User: How does a nanobody grip a surface where lysines and arginines sit among hydrophobic side chains, hydroxyls and a glutamate? My target is an ASCH domain-containing protein from the TACK group, possibly just one domain of it.

Target: MQKKLKFKGKYKEALISGRKKTTLRLSTELKPGDIVILEAGEEELGEAVIERVLDIRIEELTDKHAAEDGFSSKAELLRELKSIYGSSVLREGTRLKLIKFELRKGEVGEK

Starting nanobody: QVQLQESGGGLVQAGGSLRLSCTASGRTSSIEAMGWFRQAPGKDREFVAAIRWSSGSTDNAGSVKGRFTISRDNAKNTVYLQMNSLKPEDTAVYYCAANRSTDPGIAPLIDYWGQGTQVTVSS

The predicted pose of the binder on its target:
């Protein structure tokens, strides 16, 4: 069974456009080269290739990380992480997995 | 689908211990990871701990590191949260959470939630 990388529905347009090409998770079994189905809300968007999986501490996040994650600033990214995981995620030293992926065009975007 | 049932909550004095349990039933072969979140009055729900079903690897929130230990019993489809050195700020409703095998871990979108069990730590 192919794994799904699931997102809140509000990220659909950012995922399709390529503005969101990363996700931050507490843990993952994904590895570079894995093929997943991207799903936003209950809608499958298509296949994506996992390009990188990096360990990163919360204090190492930058505005550039936020932009690649689909946010206009580090502050916005941190607010979303807090809403998902609670304020404890913002504590210095918290480790996250930064998952970089590429949605495959032509297999999804034929609409 | 999957149902999650928490137990083990209650009232305890600061410095004390409790062990929470969460048993999964239904289509449990679909579970990839299980864990715990908690919500104190007036605050957002926050991550506490998680364990991957296949590997047994764990993650803990920094605020509970060294005090709380998550473990599992695969034969019983049960995860445990051992809570030691409890503090009044640990007072919350504790929710069991689970992700399906098609989602690679405890992630922003949780597939199943339990009903919650109250933990109250008196000073």
């Amino acid at each position: 069974m192919q794994k799904k990388l699931k997102f809140k529905g509000k990220y659909k347009e950012a995922l399709i456009s390529g503005r969101k090409k990363t996700t931050l998770r507490l843990s993952t079994e994904l590895k570079p080269g894995d093929i997943v189905i991207l799903e936003a809300g209950e809608e499958e968007l298509g296949e994506a290739v996992i390009e990188r999986v990096l360990d990163i501490r919360i204090e190492e996040l930058t505005d550039k990380h936020a932009a690649e994650d689909g946010f206009s600033s580090k502050a916005e990214l941190l607010r979303e992480l807090k809403s998902i995981y609670g304020s404890s995620v913002l504590r210095e030293g918290t480790r996250l997995k930064l998952i970089k992926f590429e949605l495959r065009k032509g297999e999804v975007g034929e609409k | 689908q999957v149902q999650l049932q928490e137990s083990g909550g209650g009232l305890v004095q600061a410095g004390g211990s409790l062990r929470l349990s969460c048993t999964a039933s239904g289509r449990t072969s679909s579970i990839e990871a299980m864990g715990w979140f908690r919500q104190a009055p007036g605050k957002d729900r926050e991550f506490v701990a998680a364990i991957r079903w296949s590997s047994g690897s764990t993650d803990n929130a920094g605020s509970v590191k060294g005090r709380f230990t998550i473990s599992r019993d695969n034969a019983k489809n049960t995860v445990y949260l051992q809570m030691n050195s409890l503090k009044p700020e640990d007072t919350a409703v504790y929710y069991c959470a689970a992700n399906r095998s098609t989602d690679p871990g405890i992630a922003p979108l949780i597939d199943y939630w339990g009903q919650g069990t109250q933990v109250t730590v008196s000073s």

Advisor: It has to cover nonpolar surface while finding partners for the polar groups it takes out of water. The structures and binding changes described here are all computed predictions, not measurements. Numbering is sequential along each chain.

Initially, the binder's CDR3 forms salt bridges from Asp103 to target Arg25 and from Asp111 to target Lys6, while its Thr102 pairs backbones with target Lys4. CDR2 hydrogen-bonds to the target loop at Ser27 and Glu29, and framework Phe47 rests against target Leu26 and Tyr85. Each step is compared with the running best.

User: What does P108A in CDR3 do?

Advisor: It is predicted to be deleterious. Proline lies against Arg25 on a target strand and Ile84 on a target helix, whereas the alanine variant has no reliable modelled placement. Losing the ring may cost both packing and loop rigidity.

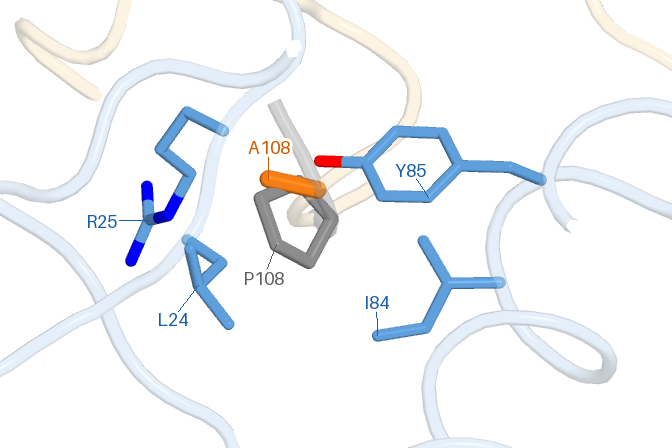
P108A near target Arg25 and Ile84, with the old side chain gray, the new one orange and target residues blue. Throughout, dashed lines are the polar contacts of just the one model drawn; the text goes by what most predictions agree on, which may be fewer bonds.

User: And I106V, in the same loop?

Advisor: This change is computed to be unfavorable. Isoleucine only grazes target Leu26, Ser27 and Tyr85, yet removing one carbon leaves the binding mode uncertain. Such light contacts do not explain the result.

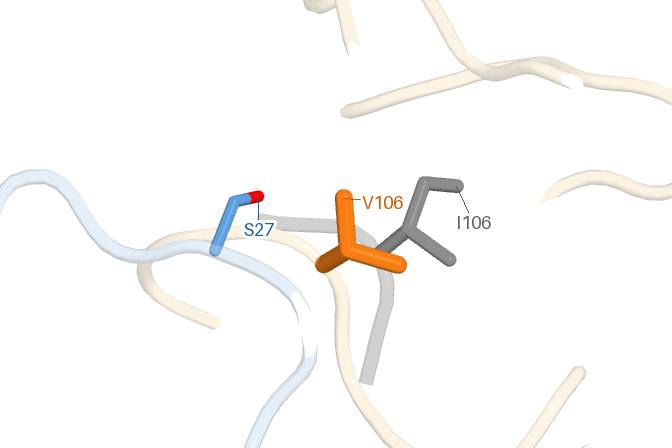
I106V beside target Ser27.

User: What about D103P?

Advisor: The prediction is deleterious, with no dependable bound structure. Proline cannot replace aspartate's salt bridge to target Arg25, and it restricts the CDR3 backbone. Either could matter.

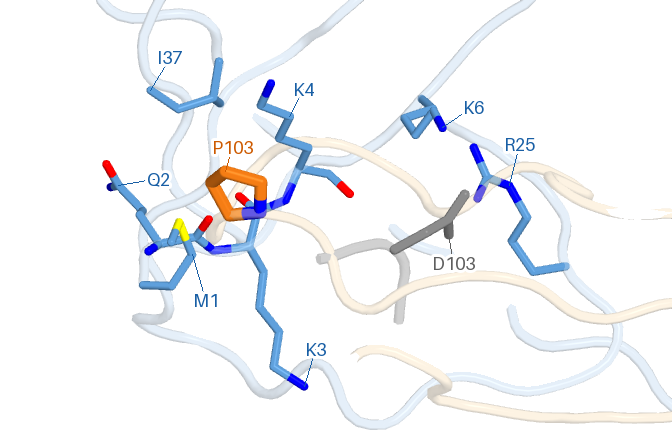
D103P overlaid on the earlier pose, with target Lys4, Lys6 and Arg25.

User: How does P108M fare?

Advisor: It is computed to be unfavorable. Methionine is hydrophobic but flexible, and no convincing arrangement replaces proline's contacts with target Arg25 and Ile84. Nonpolar bulk alone seems insufficient here.

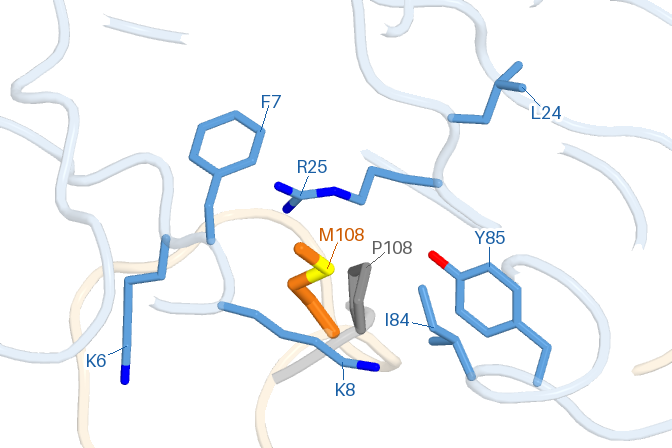
P108M among target Lys8, Arg25, Ile84 and Tyr85.

User: Suppose E32L in CDR1 comes with D103E?

Advisor: Together they are predicted to be deleterious, and the complex becomes uncertain. Binder Glu32 has no steady partner, while Asp103 pairs with target Arg25. Glutamate keeps that charge but may be too long for the bridge, although this step cannot separate the two changes.

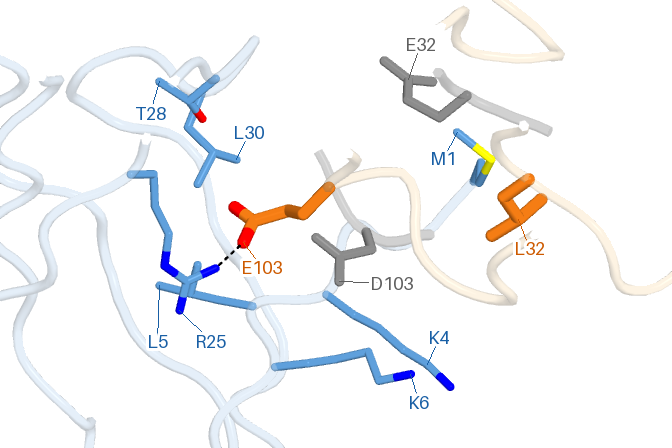
D103E and E32L, with target Lys4, Lys6 and Arg25.

User: What happens with R100L in CDR3?

Advisor: The computed effect is unfavorable. Arginine sits near the like charge of target Lys6, so removing it might seem helpful, but the leucine variant cannot be placed reliably. The contacts offer no explanation, and the starting design remains the running best.

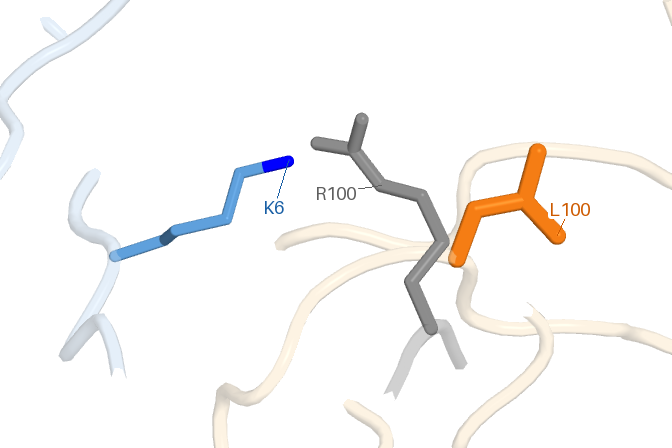
R100L near target Lys6.

User: And D59F in CDR2?

Advisor: D59F is predicted to be beneficial and joins the running best. Aspartate just brushes target Leu26 and Ser27, whereas phenylalanine settles against Ser27. A ring probably covers this edge of the loop better than a carboxylate, which is costly to strip of water.

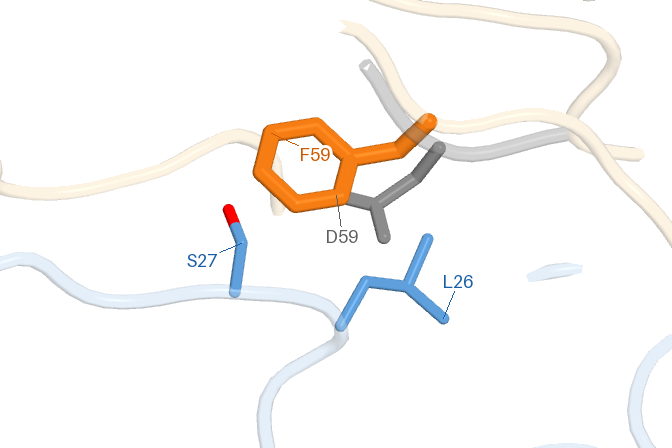
D59F beside target Leu26 and Ser27.

User: What about F59S with R100Q?

Advisor: The pair is computed to be strongly unfavorable and is dropped. Serine removes the ring lying on target Ser27, glutamine removes the charge near target Lys6, and no trustworthy complex emerges. Earlier steps suggest that both could contribute.

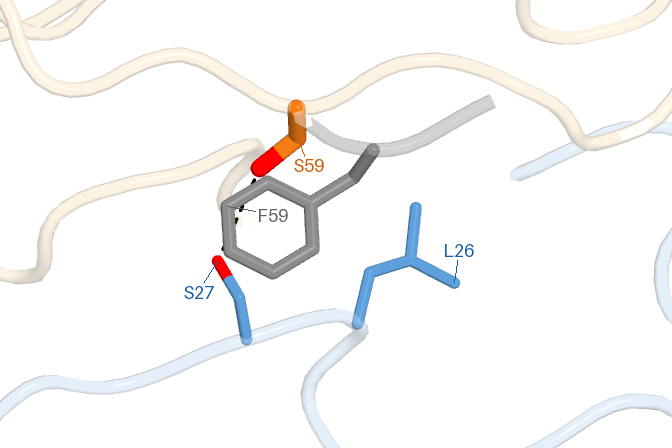
F59S beside target Leu26 and Ser27.

User: How does A107I in CDR3 turn out?

Advisor: It is predicted to be deleterious. Alanine lightly touches target Arg25, Ile84 and Tyr85. A larger, branched side chain might crowd them or distort CDR3, but the variant's placement is too uncertain to tell.

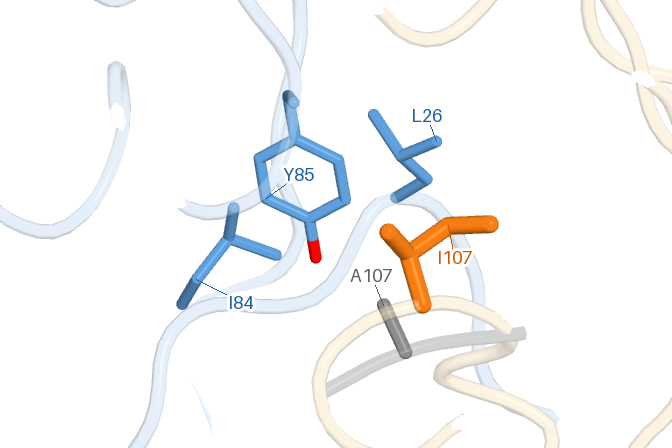
A107I near target Leu26, Ile84 and Tyr85.

User: And nearby G105F?

Advisor: This is computed to be unfavorable, with no clear binding mode. Glycine skims target Ser27, and this part of CDR3 may lack room for an aromatic ring.

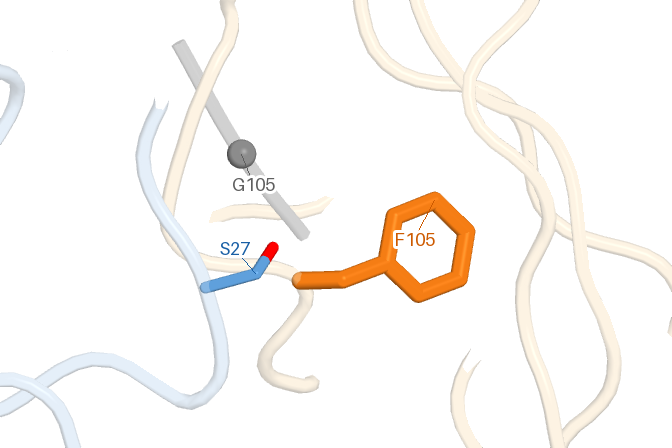
G105F overlaid on the earlier pose, beside target Ser27.

User: What does G105S do?

Advisor: Serine is predicted to be neutral, so the running best keeps glycine. It hydrogen-bonds to target Arg25 and lies against Arg25 and Thr28. A small side chain apparently fits, though its new bond may only repay those lost to water.

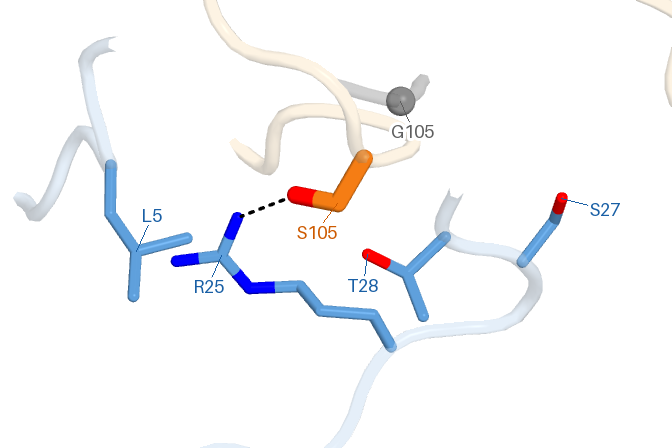
G105S with target Arg25, Ser27 and Thr28.

User: What about L109A, further along CDR3?

Advisor: The predicted effect is neutral, and leucine stays. Leucine contacts Lys6 and Phe7 on a target strand, while alanine retains only Phe7. Elsewhere, binder Ser55 gains a hydrogen bond to target Glu29, which may offset the lost packing.

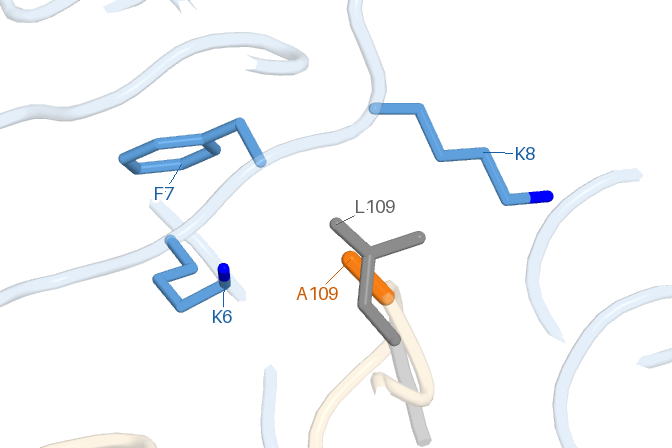
L109A beside target Lys6, Phe7 and Lys8.

User: Suppose R52Y in CDR2 is combined with G105S?

Advisor: The combination is computed to be favorable, and both changes carry forward. Arginine hydrogen-bonds to target Ser27 and forms a salt bridge with Glu29. Tyrosine gives up the bridge but still lies against Glu29, bonding to Ser27 and the backbone of target Thr28. Binder Ser105 now only grazes target Leu26 and Tyr85.

The nanobody also shifts. Its Ser55 bonds to target Glu29, its Ser101 meets target Lys4, and its Ile106 meets target Arg25. Meanwhile binder Phe47 loses its backbone bond to target Tyr85, and binder Pro108 leaves target Arg25 and Ile84. Since G105S alone is predicted to be neutral, tyrosine probably drives the gain, perhaps with serine's help.

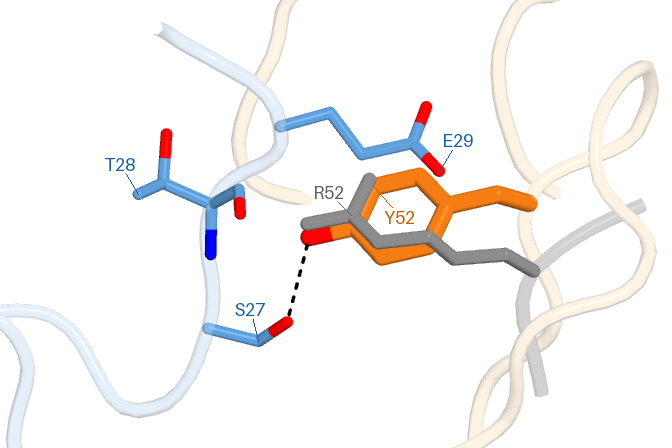
R52Y with target Ser27, Thr28 and Glu29.

User: How about F59A with T102K in CDR3?

Advisor: They are predicted to be strongly deleterious, so neither is kept. Binder Phe59 covers target Leu26 and Ser27, while binder Thr102 fits against target Lys3 and Leu30 and bonds to the backbone of Lys4. The variant has no credible placement. Alanine removes the ring, and lysine brings positive charge toward a lysine-rich stretch, so either could be responsible.

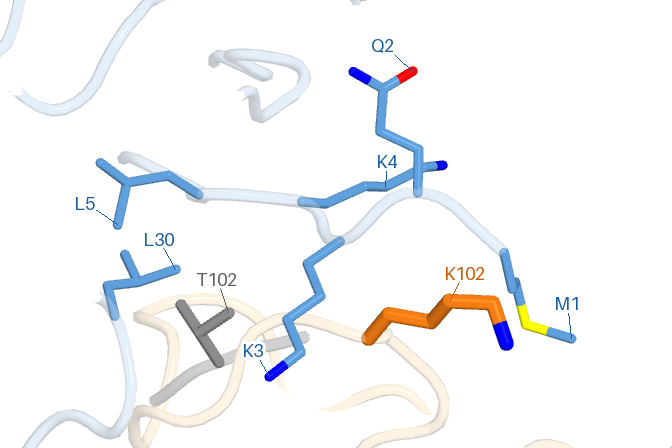
T102K overlaid on the earlier pose, with target Lys3, Lys4 and Leu30.

User: What do E32L and P108E do together?

Advisor: This step is computed to be favorable and becomes the running best. Binder Glu32 has only a glancing contact with target Lys3, and leucine finds no steady partner. Binder Pro108 by now merely brushes target Lys8, whereas glutamate lies against it and forms a salt bridge. That pairing is a plausible reason, though neither change is isolated. The earlier shift may have made proline easier to replace.

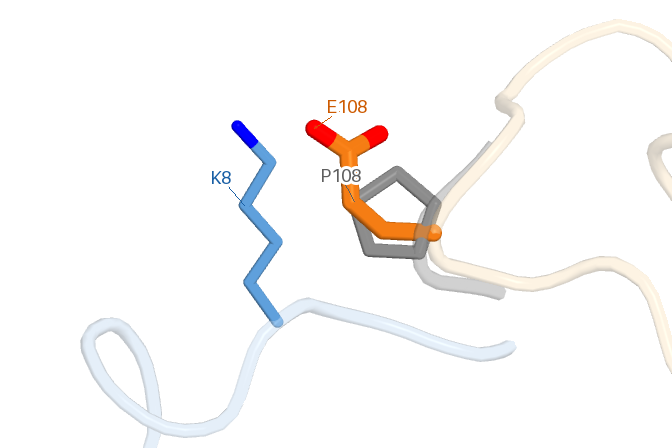
P108E beside target Lys8.

User: And Y52W with L109F?

Advisor: The pair is predicted to be beneficial, and both are kept. Tryptophan retains tyrosine's packing along target Ser27, Thr28 and Glu29 and a hydrogen bond to Ser27, but loses the bond to the Thr28 backbone. Phenylalanine, like leucine, lies against target Lys6 and Phe7. Binder Glu108 loses its salt bridge to target Lys8. Broader aromatic faces may fit better, but the contacts alone do not explain the gain or assign it to either change.

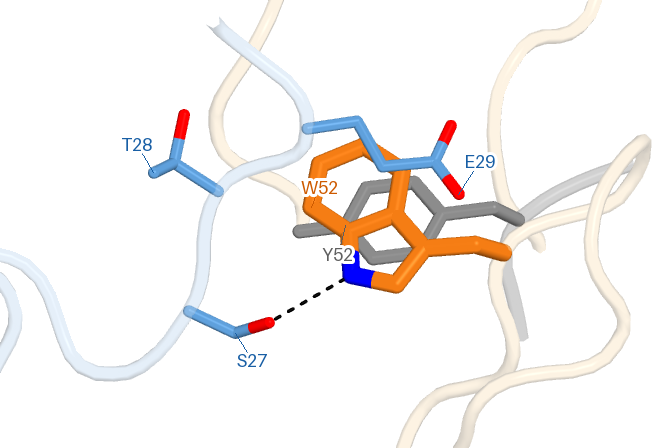
Y52W with target Ser27, Thr28 and Glu29.

User: Which design is best overall?

Advisor: The one carrying E32L, R52W, D59F, G105S, P108E and L109F. It is computed to be far more favorable than the start, with a confidently predicted interface.

Final nanobody: QVQLQESGGGLVQAGGSLRLSCTASGRTSSILAMGWFRQAPGKDREFVAAIWWSSGSTFNAGSVKGRFTISRDNAKNTVYLQMNSLKPEDTAVYYCAANRSTDPSIAEFIDYWGQGTQVTVSS

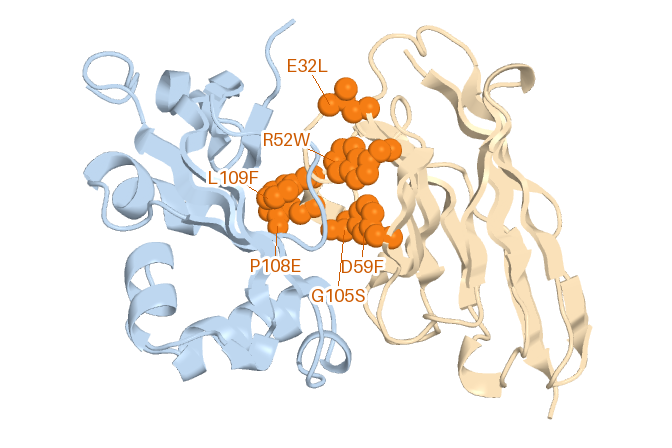
The final complex, with the target pale blue, the binder pale orange and side chains that differ from the start as orange spheres.

User: What does this target want from a binder?

Advisor: The predictions favor aromatic cover for the target loop from Leu26 to Glu29: binder Phe47, Phe59 and a hydrogen-bonding ring at 52, with Ser55 bonding to target Glu29. Along the basic strands they favor acidic partners, with binder Asp103 meeting target Arg25 and binder Asp111 meeting target Lys6, plus backbone pairing from binder Thr102 to target Lys4. Binder Ile106 supplies nonpolar contact with target Arg25, Ile84 and Tyr85. Binder Phe109 covers target Lys6 and Phe7, although alanine is tolerated at 109 in an earlier design. Positions 47, 55 and 111 are never varied, so their roles rest on modelled contacts alone.

The predictions argue against a bulky residue at binder position 105 or 107, shortening Ile106, replacing Asp103, shrinking Phe59, or neutralizing Arg100 merely because a target lysine is close. At 108 the preference appears to depend on the pose: proline is favored while it sits against target Arg25 and Ile84, and glutamate is accommodated once that position lies near target Lys8.